# An antibody Fv against an alphaproteobacterial histidine kinase

The starting design is an antibody Fv that sits on a mostly helical face of a histidine kinase from Alphaproteobacteria.

Starting design: VH: QVQLVQSGAEVKKPGASVKVSCKASGYTFPVSFDNWMRQAPGQGLEWMGWIATVNGYATYADKFQGRVTFTLDTSISTAYMELSRLRSDDTAVYYCAREGLIRGYFLIAYWGQGTLVTVSS VL: DVVMTQSPLSLPVTLGQPASISCRSSQSLQFDEGGAYLHWYLQKPGQSPQLLIYLASNRASGVPDRFSGSGSGTDFTLKISRVEAEDVGVYYCMQDPRTTFTFGQGTKLEIK

Target, possibly a single domain of the kinase: MATILIVEDEVFVLQAAEWAVEDMGHSPLMASDLTEALAHLSASGSIDALFVDIRLRALARGGYDVANQAIRIRPDLRVLYTSGTPLNTEMASLFVNGGQFLAKPYTPEDLGTSLGSLLETLGQ

Predicted starting complex, target first:
Amino acid sequence: MATILIVEDEVFVLQAAEWAVEDMGHSPLMASDLTEALAHLSASGSIDALFVDIRLRALARGGYDVANQAIRIRPDLRVLYTSGTPLNTEMASLFVNGGQFLAKPYTPEDLGTSLGSLLETLGQ
Amino acid sequence: QVQLVQSGAEVKKPGASVKVSCKASGYTFPVSFDNWMRQAPGQGLEWMGWIATVNGYATYADKFQGRVTFTLDTSISTAYMELSRLRSDDTAVYYCAREGLIRGYFLIAYWGQGTLVTVSS
Amino acid sequence: DVVMTQSPLSLPVTLGQPASISCRSSQSLQFDEGGAYLHWYLQKPGQSPQLLIYLASNRASGVPDRFSGSGSGTDFTLKISRVEAEDVGVYYCMQDPRTTFTFGQGTKLEIK
Repeated sequence: MATILIVEDEVFVLQAAEWAVEDMGHSPLMASDLTEALAHLSASGSIDALFVDIRLRALARGGYDVANQAIRIRPDLRVLYTSGTPLNTEMASLFVNGGQFLAKPYTPEDLGTSLGSLLETLGQ
Repeated sequence: QVQLVQSGAEVKKPGASVKVSCKASGYTFPVSFDNWMRQAPGQGLEWMGWIATVNGYATYADKFQGRVTFTLDTSISTAYMELSRLRSDDTAVYYCAREGLIRGYFLIAYWGQGTLVTVSS
Repeated sequence: DVVMTQSPLSLPVTLGQPASISCRSSQSLQFDEGGAYLHWYLQKPGQSPQLLIYLASNRASGVPDRFSGSGSGTDFTLKISRVEAEDVGVYYCMQDPRTTFTFGQGTKLEIK
């Protein structure tokens, strides 16, 4: 069981991700922007992974900023980025160390596989 | 109305340590970062690192790694910078500065008044 | 390590005339088509630095319209359309793309 912070500004996408995380037996936390994400990150509870949409509130790179600020206060946090844009070298160069990627659209099974892979890197 | 007030000037001998305090008031966001910079006489600004005010996690510039330590006393809203094994070229004004959230971005926005540290034999 | 290079290092200007300060980084600071992790600070005589321009081109609160920032990639410029006496001081560019910061050498603006 892991705690997953989900950052997504589209309500239905956020809800779908929440349900998928719960169905995996993980505990979801939800945020729609940096301010809400930081409120969770500053709390005393553990957070094992960040699942963040790269585009937030029409900001093309908003998710990169969320991840960069999150690592400053939780350096062991594992980050999974998601985008409708296929992964390319420029995008990967902006990831935090060890950041992984899940393309949209994705199924709940795709998310589960990606989170499983991400969490396997804990302690390595 | 964010204010950062630093401790007073210090004179130290080579090999000693100095600890500069930075007391913050008026800051209302739950997450912030206290940055430390220094400025040698007649020289430019040099970043030394930052400390996260929420949990004390700190990052140091490579040049200062191993000689500088940042700490917090959250009960009095105060950050500290301690620089050890002082040399004469550590003579500088040391600044603390806080990041603020400006239009959705964290930016170094609030500066203390500076603390002169003089290192001489 | 990102190296920031400012020019000129000394800038004497006649009151009411324009001034321009250049900042070049050793690596691209661009984060997307509209912004870069490059900021400008002013340190007036005897004072602490203050934020002037953030993300290459946005004026901080209270900064007069005569200040403008521009540039992209590795080359950035701060302009003052009409220099006033209160503009005297040292101007620094600063980068922060991965929350580790680097200042330029500074440009000392003086009234001649």

Binder residues carry H: or L: for the heavy or light chain, target residues have no prefix, and numbering is sequential along each chain. Every structure and outcome here is computed rather than measured.

H:Phe33, H:Trp50 and L:Thr99 gather around Arg72, which forms a salt bridge with H:Glu99. Next door, Ile73 lies against H:Val31, H:Phe33 and H:Val54. H:Phe106 rests on Leu38 and Gln69, while CDR-L1 reaches the loop bearing Arg61.

## Arg72 and the Arg61 loop

Round 1 makes H:Phe33→Met in CDR-H1, a change predicted to hurt binding badly. The ring lies against Arg72 and Ile73, whereas the methionine variant cannot be placed reliably. A flexible chain may be a poor stand-in for that flat surface, but there are no trustworthy new contacts to judge by. Phenylalanine stays.

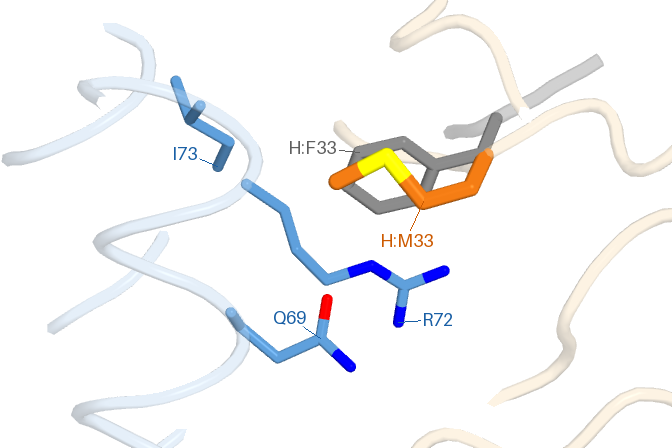
H:Phe33→Met beside Gln69, Arg72 and Ile73, with the old side chain gray, the new one orange and target residues blue. The close-ups each come from a single predicted structure, whose polar contacts are dashed; only those that persist from model to model count as bonds in the text.

After H:Tyr105→Glu in round 2, the binder is predicted to bind tighter. This CDR-H3 tyrosine only grazes Leu59 and Asp65. Glutamate nestles against Leu59 and Ala60, hydrogen-bonds to the Ala60 backbone and forms a salt bridge with Arg61, which presumably outweighs repulsion from nearby Asp65. Arg61 also trades hydrogen bonds to the backbone of L:Gln30 and L:Phe31 for one to that of H:Phe106, and meets L:Tyr37. This becomes the best design so far.

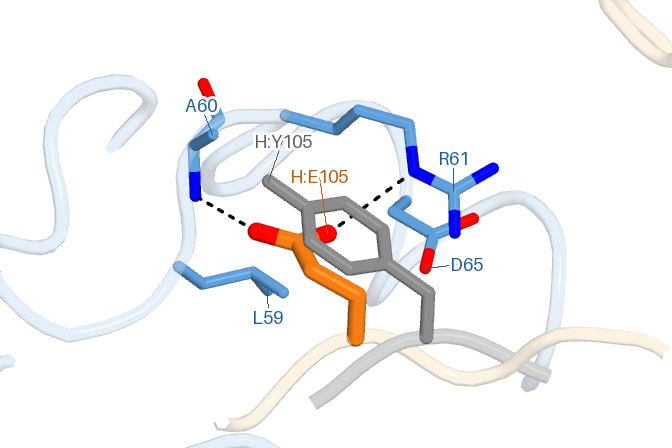
H:Tyr105→Glu with Leu59, Ala60, Arg61 and Asp65.

## The light-chain edge

Incorporating L:Arg98→Gln in round 3 is not expected to alter affinity. The CDR-L3 arginine hydrogen-bonds to the backbone of Ser93 and Phe95, while glutamine merely brushes that stretch. Those bonds seem to add little net stability, perhaps because water competes for them. Arginine is retained.

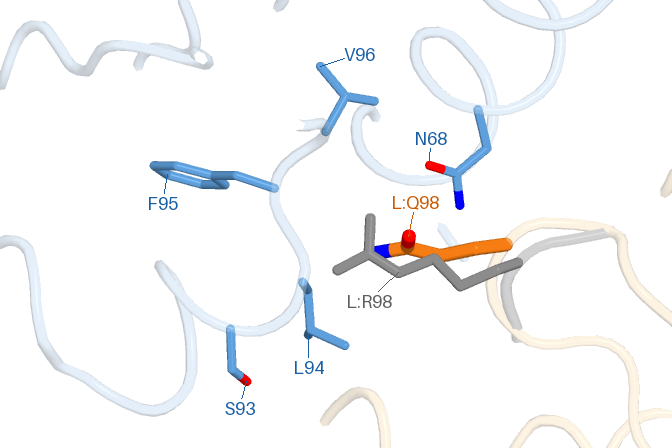
L:Arg98→Gln near Asn68, Ser93, Leu94 and Phe95.

Here's my read on the prediction for L:Phe31→Ile in round 4: probably no real difference. The CDR-L1 ring covers Ala60 and Arg61, and isoleucine holds on to Arg61 alone. A smaller hydrophobic group apparently suffices, but it is not adopted.

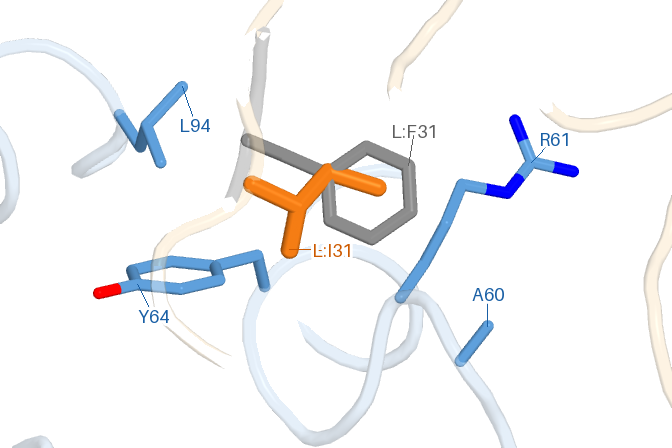
L:Phe31→Ile among Ala60, Arg61, Tyr64 and Leu94.

## The helical face and its flanks

Carrying H:Glu99→Asp and H:Phe106→Lys in round 5, the binder forms a far weaker predicted interaction than the best design so far. The shorter aspartate loses the Arg72 salt bridge, and L:Thr99 also leaves Arg72. Lysine touches Leu38 and hydrogen-bonds to Gln69, but the backbone bond to Arg61 goes. Either CDR-H3 substitution could be responsible, and both are dropped.

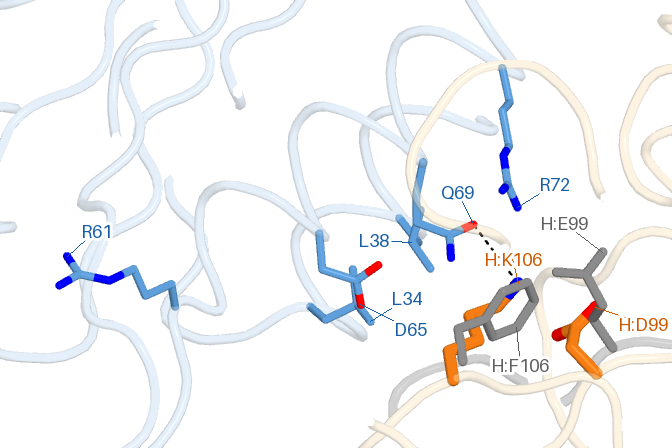
H:Glu99→Asp and H:Phe106→Lys with Leu38, Arg61, Gln69 and Arg72.

Round 6 pairs H:Val54→Glu in CDR-H2 with L:Leu55→Phe in CDR-L2, which hurts computed binding severely. Valine fits against Ser42 and Ile73, whereas glutamate hardly reaches Ser42. Phenylalanine meets Ala60 where leucine meets Arg61, and H:Phe106 loses its backbone bond to Arg61. Charge beside a hydrophobic patch and bulk beside the loop are both plausible causes. Neither substitution is kept.

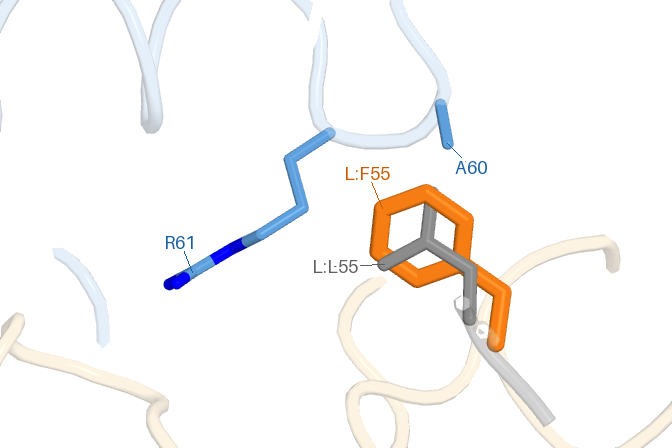
L:Leu55→Phe beside Ala60 and Arg61.

After H:Phe106→Ile in round 7, the modelled binder likely binds as before. Isoleucine preserves the Gln69 contact and the backbone bond to Arg61 and adds Leu34, while H:Phe29 slips off Thr35. The ring looks dispensable, but the best design so far is unchanged.

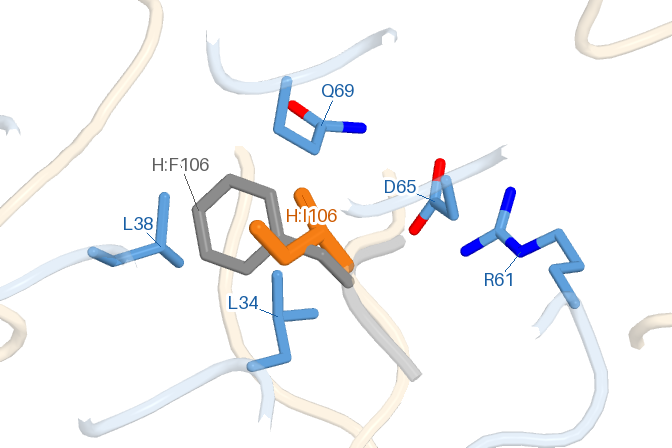
H:Phe106→Ile with Leu34, Leu38, Arg61 and Gln69.

Incorporating H:Phe33→Tyr in round 8 is expected to reduce affinity. The ring still lies on Arg72 and Ile73 and gains hydrogen bonds to the side chain and backbone of Gln69, though H:Val31 loses Ser42. These contacts do not readily explain the loss; burying a hydroxyl may cost more than its bonds repay. Phenylalanine remains.

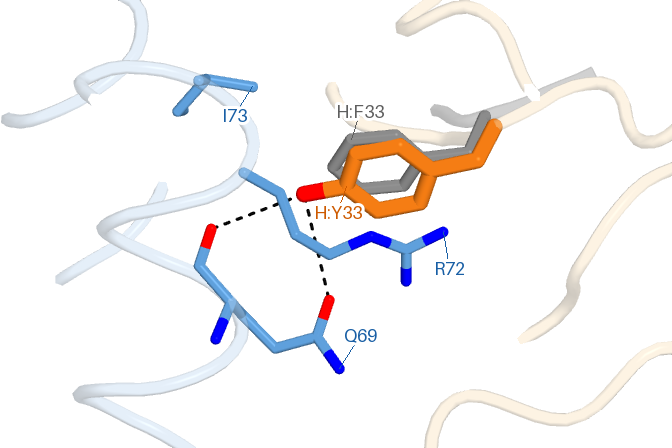
H:Phe33→Tyr against Gln69, Arg72 and Ile73.

## The CDR-L3 and CDR-H2 rims

My read on round 9, L:Pro97→Ala, is probably no real difference in predicted affinity. The proline's backbone hydrogen-bonds to Asn68, which alanine only skims. Elsewhere, H:Glu105 is no longer close to Asp65, so a lost bond and eased repulsion might cancel. Alanine is not carried forward.

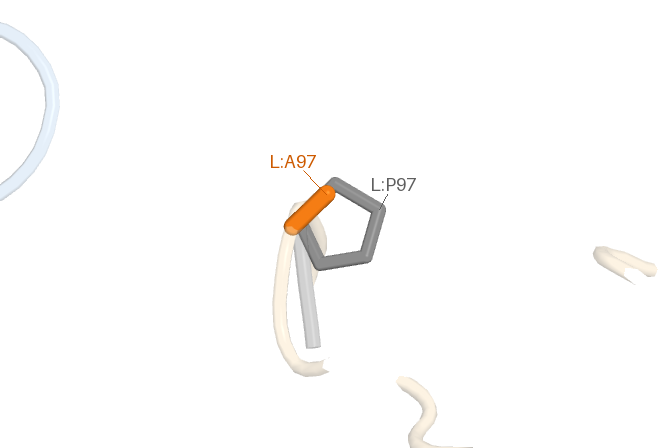
L:Pro97→Ala, with no target residue near enough to draw.

With H:Asn55→His in round 10, the computed interaction matches that of the best design so far. Asparagine hydrogen-bonds to the Ile73 backbone; histidine bonds to the Leu41 backbone instead and leans on Ile73. It looks like an even trade, and asparagine stays.

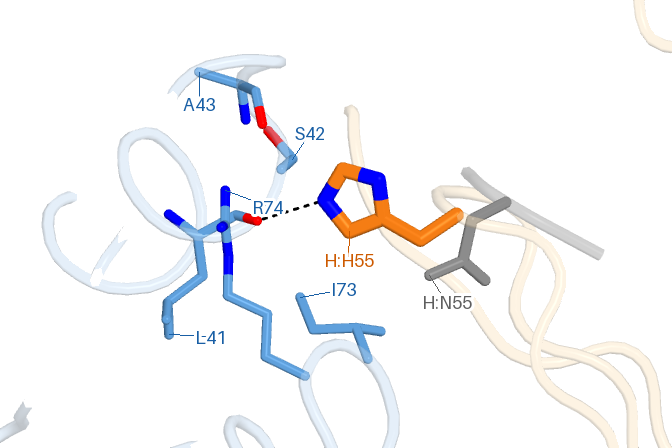
H:Asn55→His near Leu41, Ser42, Ile73 and Arg74.

The L:Pro97→Arg change in round 11 is predicted to help binding. The backbone bond to Asn68 survives, and arginine adds a hydrogen bond to the Ser93 backbone. A long donor side chain suits an exposed carbonyl, which probably explains a gain that neither proline nor alanine can offer. This is now the best design so far.

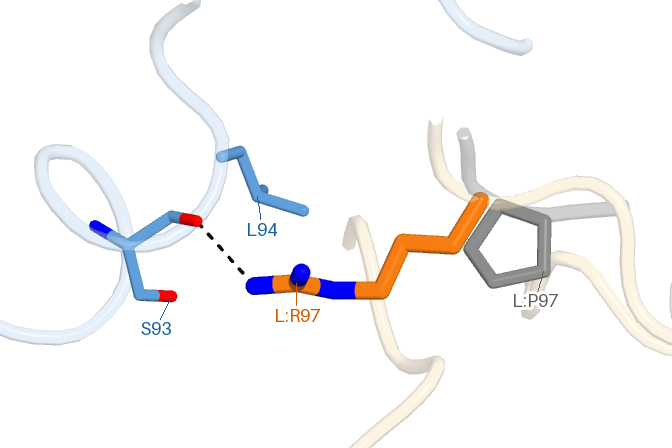
L:Pro97→Arg beside Ser93 and Leu94.

After H:Tyr57→Gln in round 12, the binder is expected to bind about as before. Either side chain rests on Pro75, suggesting that this CDR-H2 contact needs no aromatic ring. Tyrosine is left in place.

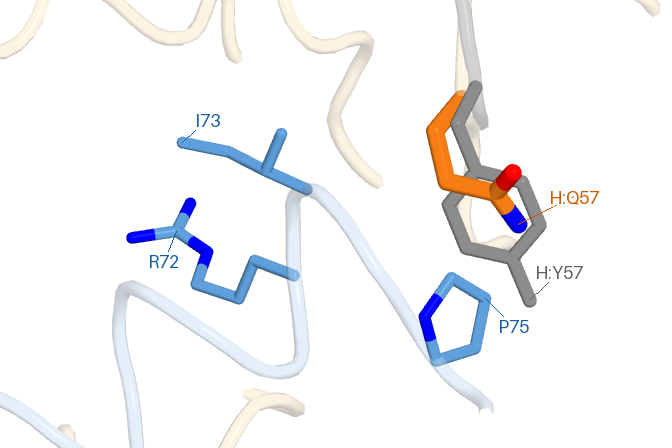
H:Tyr57→Gln with Arg72, Ile73 and Pro75.

## Around Arg61 and the neighbouring helices

Incorporating L:Leu55→Tyr in round 13 is predicted to reduce affinity sharply. Leucine touches Arg61; tyrosine touches Ala60 as well, and H:Phe106 picks up Leu38. The added contacts do not account for the result. Since the phenylalanine-bearing pair also fares badly, I suspect that a ring fits poorly here. Leucine stays.

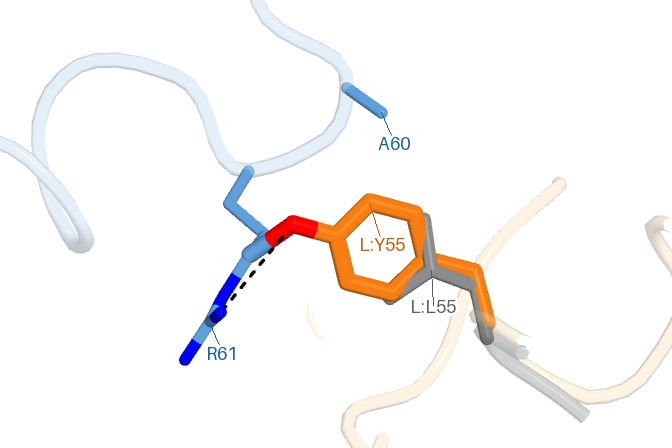
L:Leu55→Tyr beside Ala60 and Arg61.

Here's my read on H:Leu107→Asp with L:Phe31→Arg in round 14: probably a large loss in modelled affinity. Leucine's faint contact with Arg61 vanishes with aspartate. Arginine replaces the ring's packing on Ala60 and Arg61 with a bond to the Ala60 backbone and a salt bridge to Asp65. Meanwhile H:Glu105 lets go of Ala60, and the backbone bond to Arg61 shifts from H:Phe106 to H:Gly104. That disturbance of CDR-H3 may be the cost, though it cannot be assigned to either substitution. Both are discarded.

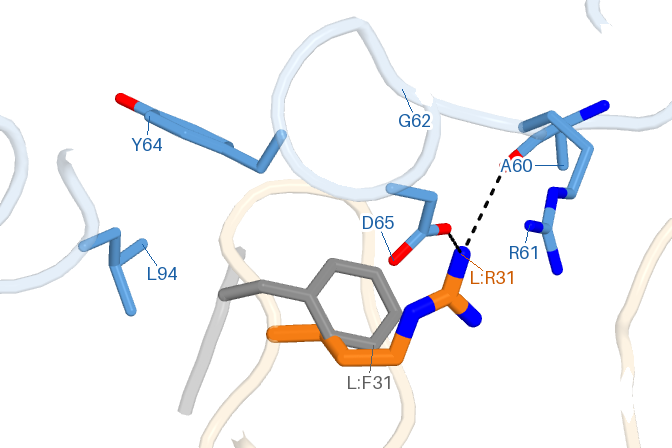
L:Phe31→Arg among Ala60, Arg61, Tyr64 and Asp65.

Carrying H:Asn55→Tyr in round 15, the binder is predicted to match the best design so far. Tyrosine gives up the Ile73 backbone bond, hydrogen-bonds to Arg74 and the backbone of Leu41, Ser42 and Ala43, and lies across Ser42, Ile73 and Arg74. Why so much contact buys nothing is unclear, although these polar groups may be equally content in water. Asparagine is kept.

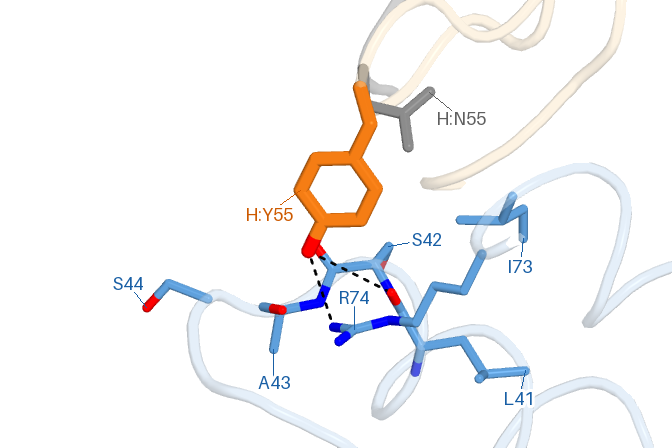
H:Asn55→Tyr with Leu41, Ser42, Ala43, Ile73 and Arg74.

Round 16 combines H:Phe106→Ile with L:Tyr37→Phe, and together they help predicted binding. Isoleucine keeps the backbone bond to Arg61 and adds packing against Leu34 and Gln69. In CDR-L1, phenylalanine retains Arg61 and also meets Leu94, a natural partner for a nonpolar ring. Isoleucine alone is neutral in round 7, which hints at a role for L:Phe37, but that background differs and L:Phe37 is untested alone. Both enter the best design so far.

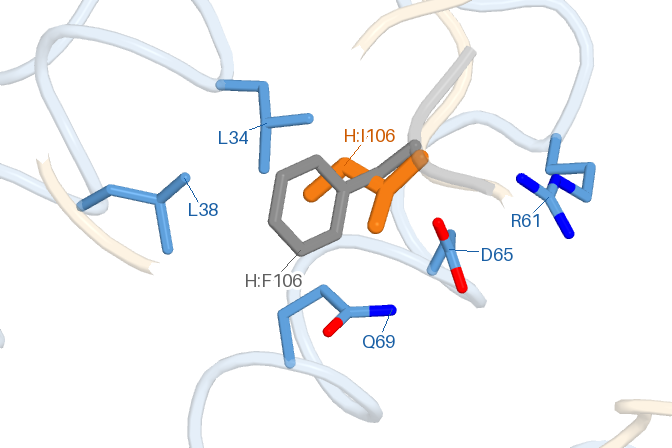
H:Phe106→Ile amid Leu34, Leu38, Arg61 and Gln69.

After H:Ile106→Val in round 17, predicted binding is much as before. The shorter branch loses Leu34 but keeps Gln69 and the backbone bond to Arg61, so the Leu34 contact seems to matter little. Isoleucine stays.

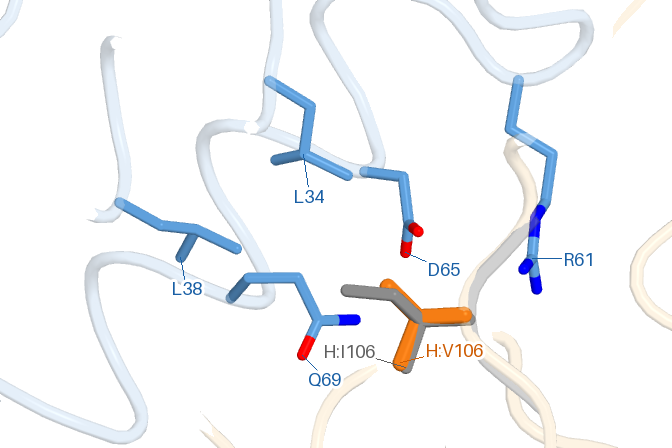
H:Ile106→Val with Leu34, Leu38, Arg61 and Gln69.

## The whole interface

The best design overall comes from round 16 and carries H:Tyr105→Glu, H:Phe106→Ile, L:Tyr37→Phe and L:Pro97→Arg. Its interface is modelled with confidence, and it is predicted to bind far better than the start.

Final design: VH: QVQLVQSGAEVKKPGASVKVSCKASGYTFPVSFDNWMRQAPGQGLEWMGWIATVNGYATYADKFQGRVTFTLDTSISTAYMELSRLRSDDTAVYYCAREGLIRGEILIAYWGQGTLVTVSS VL: DVVMTQSPLSLPVTLGQPASISCRSSQSLQFDEGGAFLHWYLQKPGQSPQLLIYLASNRASGVPDRFSGSGSGTDFTLKISRVEAEDVGVYYCMQDRRTTFTFGQGTKLEIK

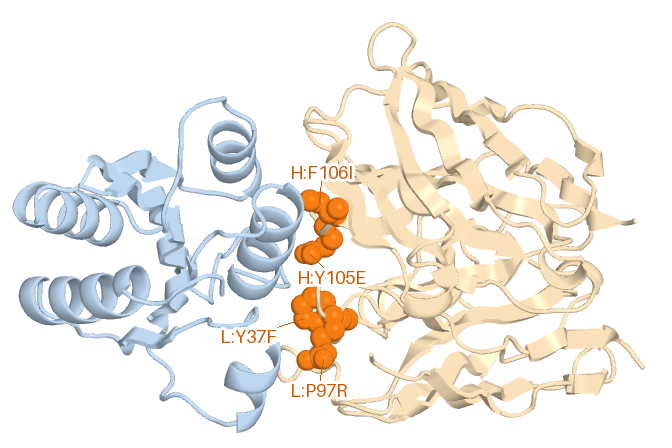
The final complex, with the target pale blue, the binder pale orange and side chains that differ from the start as orange spheres.

The predictions favor a binder built around the target's Arg72 and Arg61. At Arg72 and Ile73, that means an unadorned phenyl ring at H:33, supported by H:Trp50 and small hydrophobic side chains at H:31 and H:54. A long acidic side chain at H:99 supplies the salt bridge, although H:99 and H:54 are tested only in paired substitutions.

At Arg61, they favor glutamate at H:105, joined in the final model by a salt bridge from L:Asp96. Around these charges sit leucine at L:55, hydrophobic residues at L:31 and L:37, and a nonpolar H:106 whose backbone bonds to Arg61. Arginine at L:97 extends the interface to Ser93, while H:55, H:57 and L:98 tolerate the replacements tried without benefit.

The models argue against methionine or tyrosine at H:33 and an aromatic ring at L:55. With less certainty, they also disfavor shortening H:Glu99 or putting charges at the hydrophobic positions H:54, H:106, H:107 and L:31.